# Mutating a minibinder against an Actinomycetes carrier domain-containing protein

Target, a carrier domain-containing protein from Actinomycetes (possibly a single domain of it): MTDLDRTTILSKLNDYVVAELLDGKDVEQFDTTTPLLDWGLLNSIETARLVAFVRQELGVRVPPTDMVKKHFQNLESIADLLLSLQDSSG

Starting minibinder: NKKKKRKLTKKERKRRRRALRRFSRKFDAAQKIMQEADDDEDDLEAAFELYEEADELLREAREDQPSKMLSQLLEVSDLMGEEIERRLRRARQ

Computed backbone of the complex, before any changes:
Amino acid sequence: MTDLDRTTILSKLNDYVVAELLDGKDVEQFDTTTPLLDWGLLNSIETARLVAFVRQELGVRVPPTDMVKKHFQNLESIADLLLSLQDSSG
Amino acid sequence: NKKKKRKLTKKERKRRRRALRRFSRKFDAAQKIMQEADDDEDDLEAAFELYEEADELLREAREDQPSKMLSQLLEVSDLMGEEIERRLRRARQ
């Protein structure tokens, strides 16, 4: 078991979000800076599903009190949160 | 074998939407309290009651219409419960 680096975290987040959360949505130019919350691409249910994915597949437990706008604006902010939590839990 | 996606009936979709809406309202309220609680015991107990009600709604919905999405939501609901209990223990010391 090894800590994941930022690039790996971003890749896994991107693959999940595109494949599972954006499925059926017409989002042509999605990247890691796309403002997920401001553009309405994540609601609270979809955010919870993402947190579940992160725990199951990346091994990082996100406290529900961290499920807030400053951390979930885009994939880059989410990755920064996960790196911070990964360091704290080790 | 990839799992086939079976469409829910109109009545089943309506029940799930209602259950998810009720869950979301209670979960969001609990989360807001947790963000502002500063480990106040009364606030944490109020958040716990909301969490218990939300968790029950999800468990009933999953028993009625099992799905991967509801199982994922229950995992997050369980995380909320664990965090509230952890902070309550801290507040009561």

All structures and binding outcomes here are computed predictions, not laboratory measurements.

## K68E and V76L

The binder mutations K68E and V76L, both in helix 3, are expected to reduce affinity. Neither this variant nor the starting design can be placed reliably on the target, so contacts offer no explanation. The starting design remains the parent sequence, the best so far and the basis for the next variant.

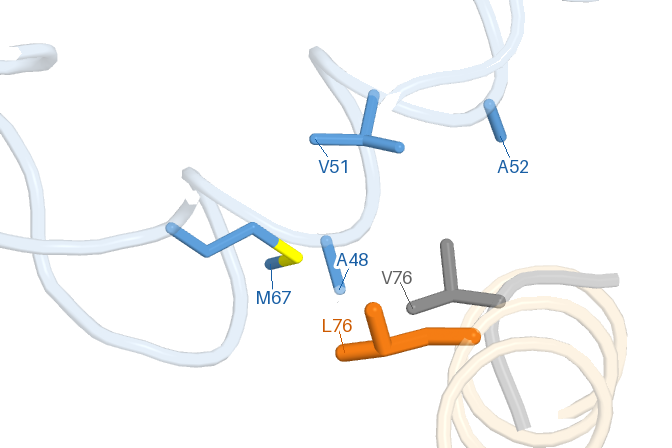
V76L near target A48, V51, A52 and M67, with the old side chain gray, the new one orange and target residues blue. In every panel, a dashed line is a polar contact in that particular model; the text goes by what most predictions agree on, which may be fewer bonds.

## D28G, Q72R and L73I

Combining D28G in helix 1 with Q72R and L73I in helix 3 is expected to give a weaker binder. Glycine can destabilize a helix, but the binding mode remains too uncertain to identify a cause.

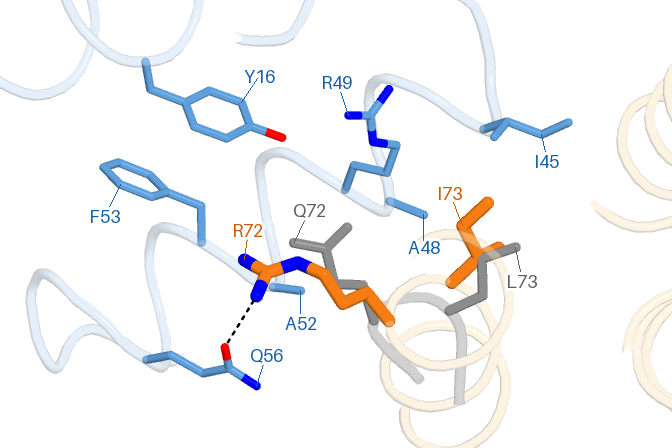
Q72R and L73I near target Y16, I45, R49 and A52.

## Q35E, L73E and R86M

Q35E in helix 1, with L73E and R86M in helix 3, is expected to lower affinity. The variant is more negatively charged, but there is no dependable model of where those charges meet the target.

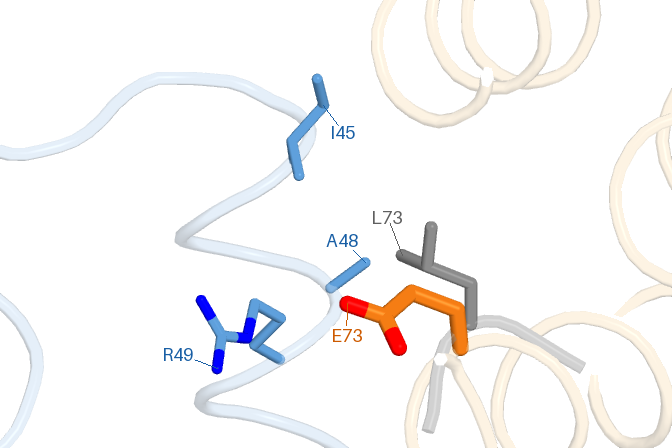
L73E beside target I45, A48 and R49.

## D28S and M69Y

The variant carrying D28S and, in helix 3, M69Y is expected to be a weaker binder. It loses a carboxylate and gains an aromatic ring, yet its placement stays unresolved and the decline unexplained.

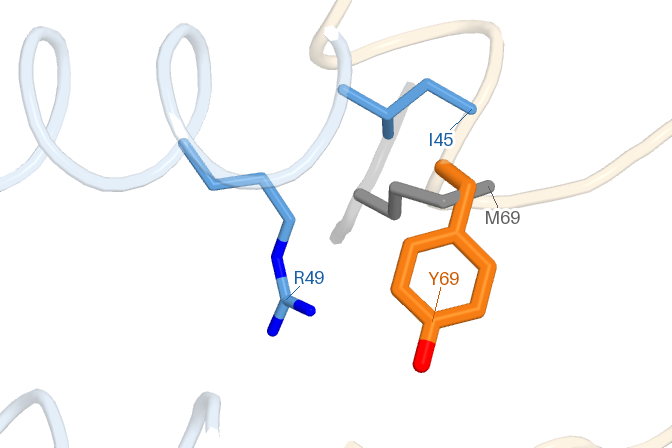
M69Y beside target I45 and R49.

## D28Q, V76M and E82Y

Together, D28Q and the helix 3 mutations V76M and E82Y are expected to reduce affinity. Again no trustworthy interface is available to interpret, and the parent sequence stays unchanged.

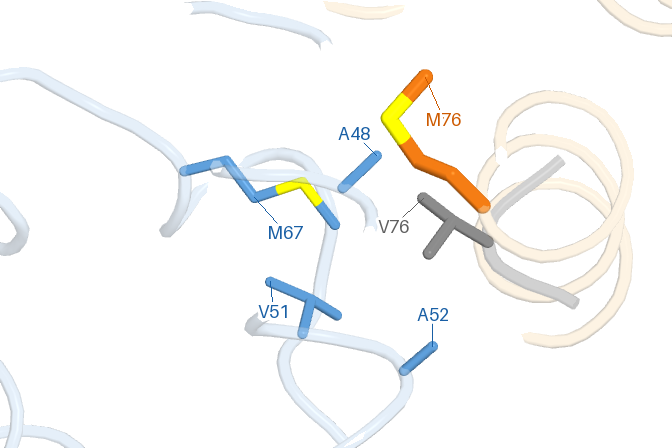
V76M with target A48, V51, A52 and M67.

## L79M

L79M, in helix 3, is expected to enhance affinity. The binder now adopts a well-defined position, with its M79 against target R55, R61 and P64. Flexible, unbranched methionine may fit among the arginine stems and proline ring more easily than leucine. This variant becomes the parent sequence.

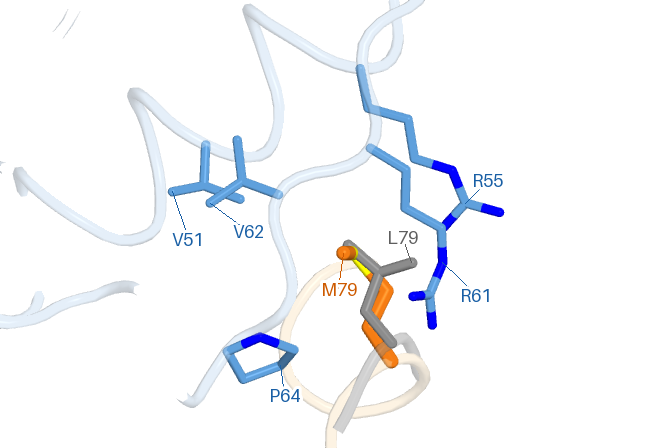
L79M among target V51, R55, R61, V62 and P64.

## S24A and M80L

Adding S24A in helix 1 and M80L in helix 3 is expected to make a stronger binder. Binder position 24 gives up a hydrogen bond to target S44 but still touches I45, while position 80 stays against target P64. Alanine favors helices and suits a nonpolar neighbor, which may help, though the mutations' effects cannot be separated. Both are carried forward.

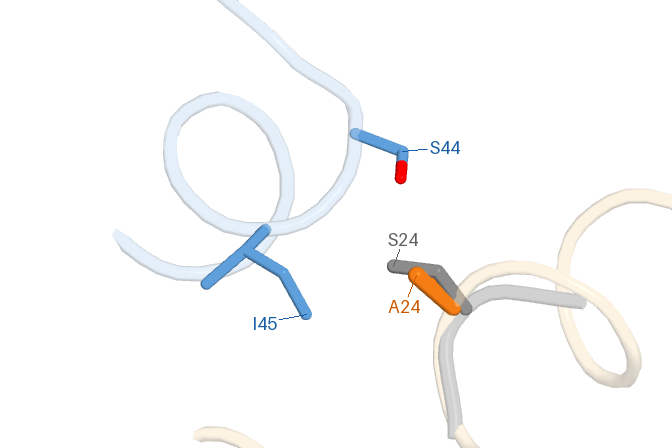
S24A beside target S44 and I45.

## Q72W, E75D and M79I

Q72W, E75D and M79I, all in helix 3, are expected to reduce affinity sharply. In the parent sequence, Q72 touches target A52, E75 forms a salt bridge with target R55 and a hydrogen bond with Q56, and M79 meets target R61 and P64. The variant no longer docks convincingly. A bulky indole, a shorter acid or a branched side chain could each disturb this face.

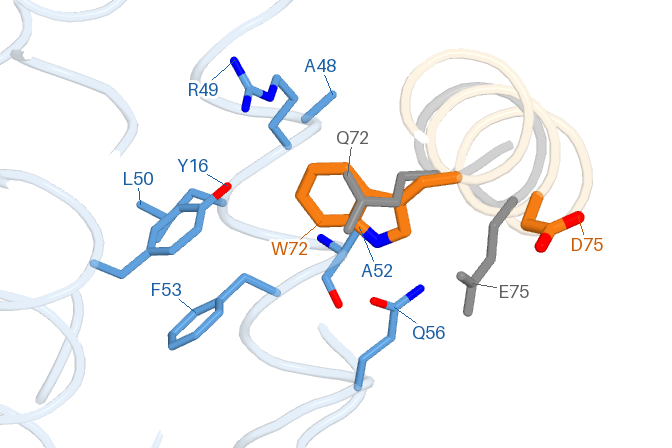
Q72W and E75D laid onto the parent's pose, near target Y16, R49, A52 and Q56.

## Q35D, Q72P and L73I

With Q35D, Q72P and L73I, the variant is expected to be a much weaker binder. The binder shifts: position 35 leaves target V68 for a salt bridge with R55, position 72 moves from target A52 to S44 and T47, and position 73 from target I45 to P64. Binder D28 also loses its hydrogen bond to target S44. Proline distorting helix 3 is a plausible cause, though not an isolated one.

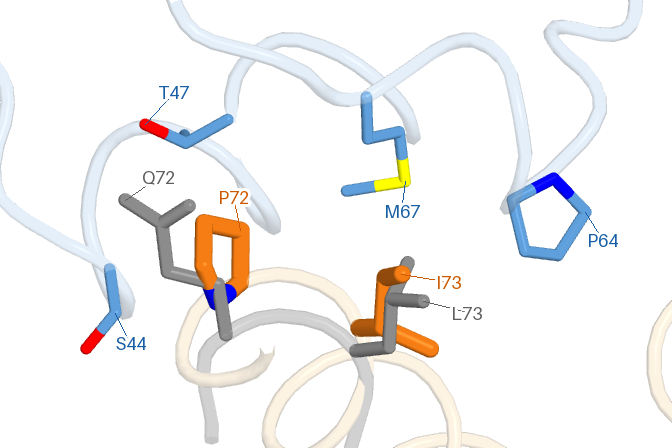
Q72P and L73I near target S44, T47, P64 and M67, with the old binder laid onto the new pose.

## Q31F, M69E and E75W

A large loss of affinity is expected from Q31F in helix 1 combined with M69E and E75W. Beforehand, binder Q31 hydrogen-bonds to the backbone of target P64, M69 rests on target R49, and E75 engages target R55 and Q56. Afterward, the binder's position is uncertain. The new aromatic rings may be too bulky for these sites.

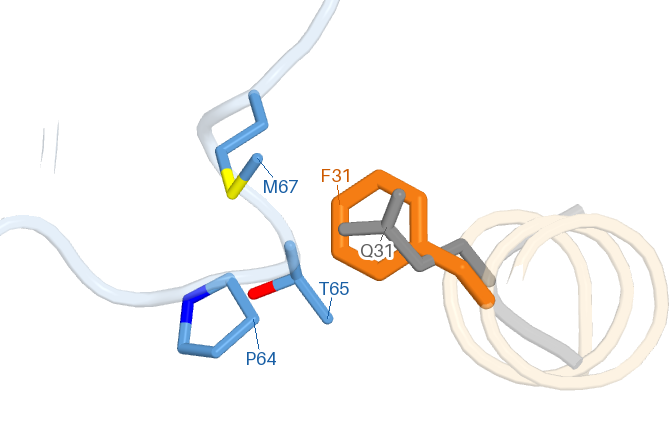
Q31F laid onto the parent's pose, near target P64, T65 and M67.

## R22I, E75L and E83H

R22I in helix 1, with E75L and E83H in helix 3, is expected to enhance affinity greatly. Binder L75 trades the glutamate's polar bonds for packing against target A52, R55 and Q56. Binder H83 reaches target P64, whereas E83 had no lasting contact, and position 22 has none in either form.

Elsewhere, binder F23 gains target A48 and F27 gains target S44 and T47, while binder Q31 and M79 let go of target P64. Added packing may outweigh the lost salt bridge, but no single mutation can take the credit. All three enter the parent sequence.

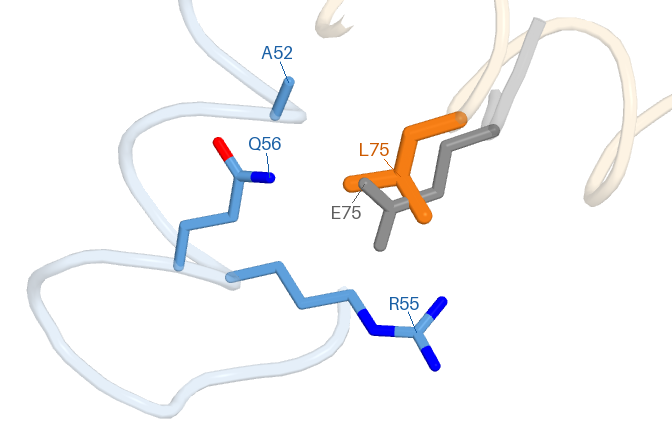
E75L beside target A52, R55 and Q56.

## V76K and L80F

The V76K and L80F variant is expected to bind far more weakly. In the parent sequence, V76 sits on target A48, V51 and A52, and L80 on target P64 and M67. The variant has no reliable placement, possibly because burying a charged lysine against that nonpolar patch is costly. Phenylalanine may contribute too.

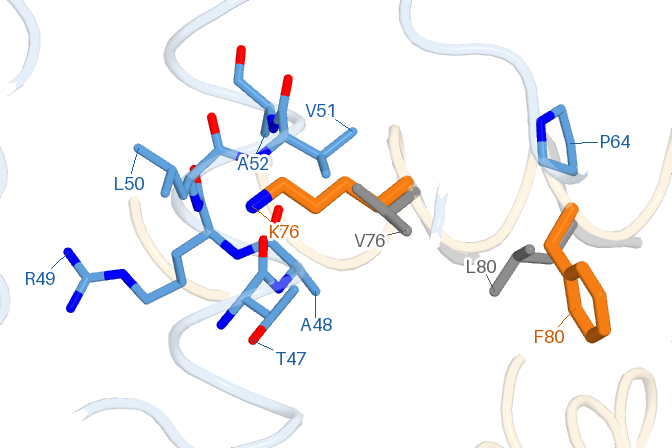
V76K and L80F laid onto the parent's pose, near target A48, V51, A52 and P64.

## M69N, V76F and L80F

M69N, V76F and L80F are expected to reduce affinity substantially. Binder N69 adds a hydrogen bond to target R49, but F76 exchanges target A52 for M67, and F80 retains only target P64. Helix 1 contacts rearrange too, with binder F23 and F27 both losing target A48. The larger rings may crowd a site that valine and leucine already fill.

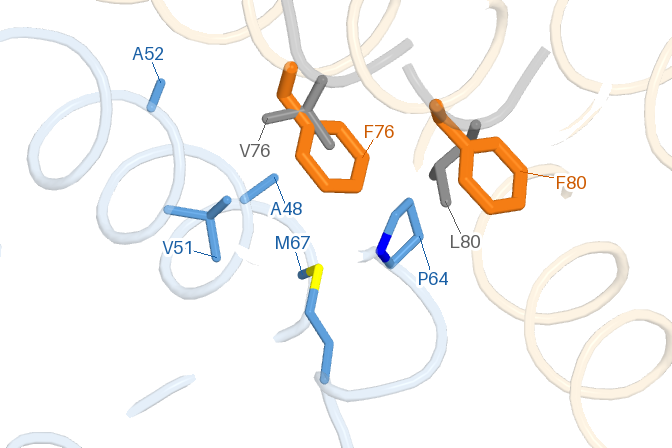
V76F and L80F with target A48, V51, A52, P64 and M67.

## M79V

M79V alone is expected to give a much weaker binder. Methionine here touches target R61 and M67, whereas valine touches R55 and P64. Binder V76 picks up target M67, but F23 loses target A48 and F27 loses target S44 and T47. Alongside the leucine and isoleucine results, this suggests that position 79 benefits from a long, unbranched side chain.

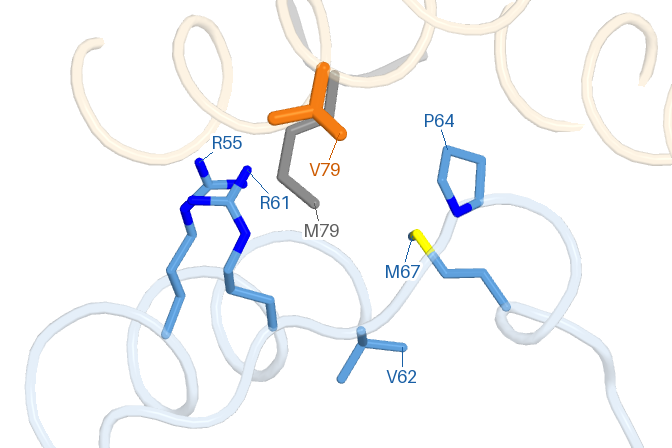
M79V among target R55, R61, P64 and M67.

## Q72N, L73F and M79I

Affinity is expected to fall steeply with Q72N, L73F and M79I. In the parent sequence, Q72 hydrogen-bonds to target Y16 and R49, L73 lies against target I45, and M79 reaches target R61 and M67. No clear binding mode survives. Asparagine may be too short for those bonds, phenylalanine too large, or isoleucine a poor substitute for methionine.

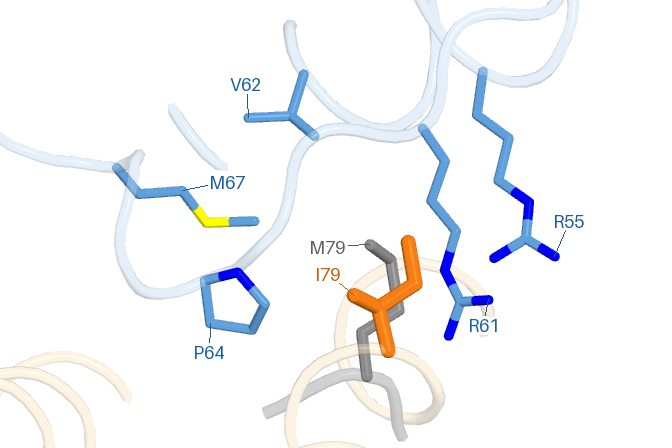
M79I among target R55, R61, P64 and M67.

## Q31L and M69E

Q31L with M69E is expected to enhance affinity. Binder position 31 replaces a hydrogen bond to the backbone of target M67 with nonpolar contact against P64 and M67. Binder E69 stays against target R49, where its charge may help, although no salt bridge is modelled.

Binder Q35 now hydrogen-bonds to the target backbone at P64 and M67, and binder V76 gains target M67, while binder F23 and F27 give up contacts. M69E also appeared in a variant predicted to be much weaker, so its own contribution is unclear. Both mutations are kept.

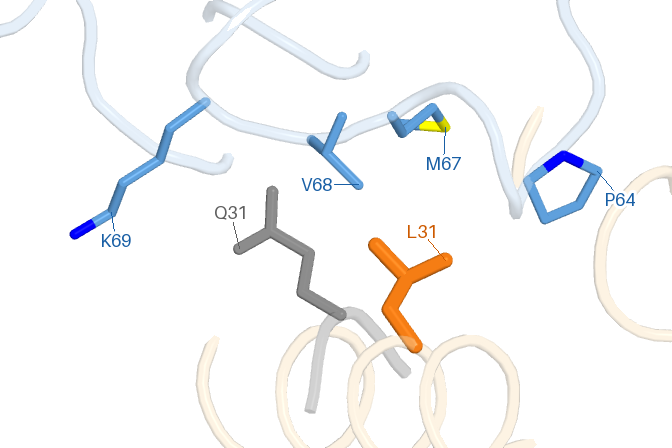
Q31L near target P64, M67, V68 and K69.

## The resulting design

The best design overall carries R22I, S24A, Q31L, M69E, E75L, L79M, M80L and E83H. It is expected to be a far stronger binder than the start, and its interface is predicted with confidence.

Final sequence: NKKKKRKLTKKERKRRRRALRIFARKFDAALKIMQEADDDEDDLEAAFELYEEADELLREAREDQPSKELSQLLLVSDMLGEHIERRLRRARQ

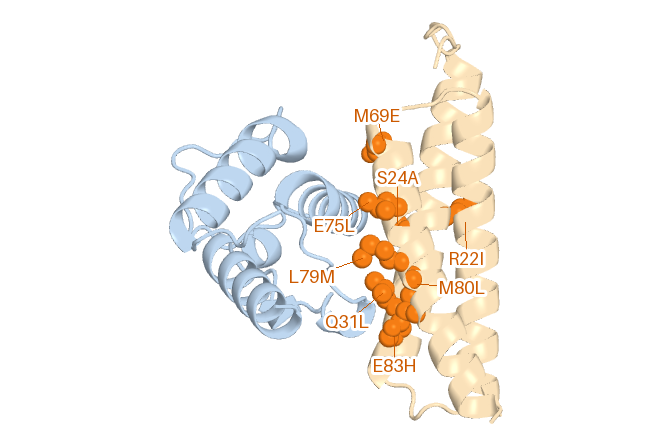
The whole final complex, with the target pale blue, the binder pale orange and side chains that differ from the start as orange spheres.

## What this target wants from a binder

The predictions favor modestly sized nonpolar side chains along binder helices 1 and 3. The clearest case is methionine at position 79, which ends up against target R55 and outperforms leucine and valine in single-mutation comparisons.

The other preferences rest on grouped mutations and modelled contacts. In helix 3, V76 covers target A48, V51, A52 and M67, L75 lies along target A52, R55 and Q56, and L80 and H83 meet target P64. Binder L31 covers target P64 and M67, while binder F23, A24 and L73 gather around target I45.

Polar side chains fit where they have partners: binder Q72 with target Y16 and R49, D28 with target S44, and Q35 with the target backbone at P64 and M67.

The predictions argue against branched residues at binder position 79. More tentatively, they disfavor charge or extra bulk at 76, large aromatic rings at 31, 75 and 80, and replacing Q72 or L73.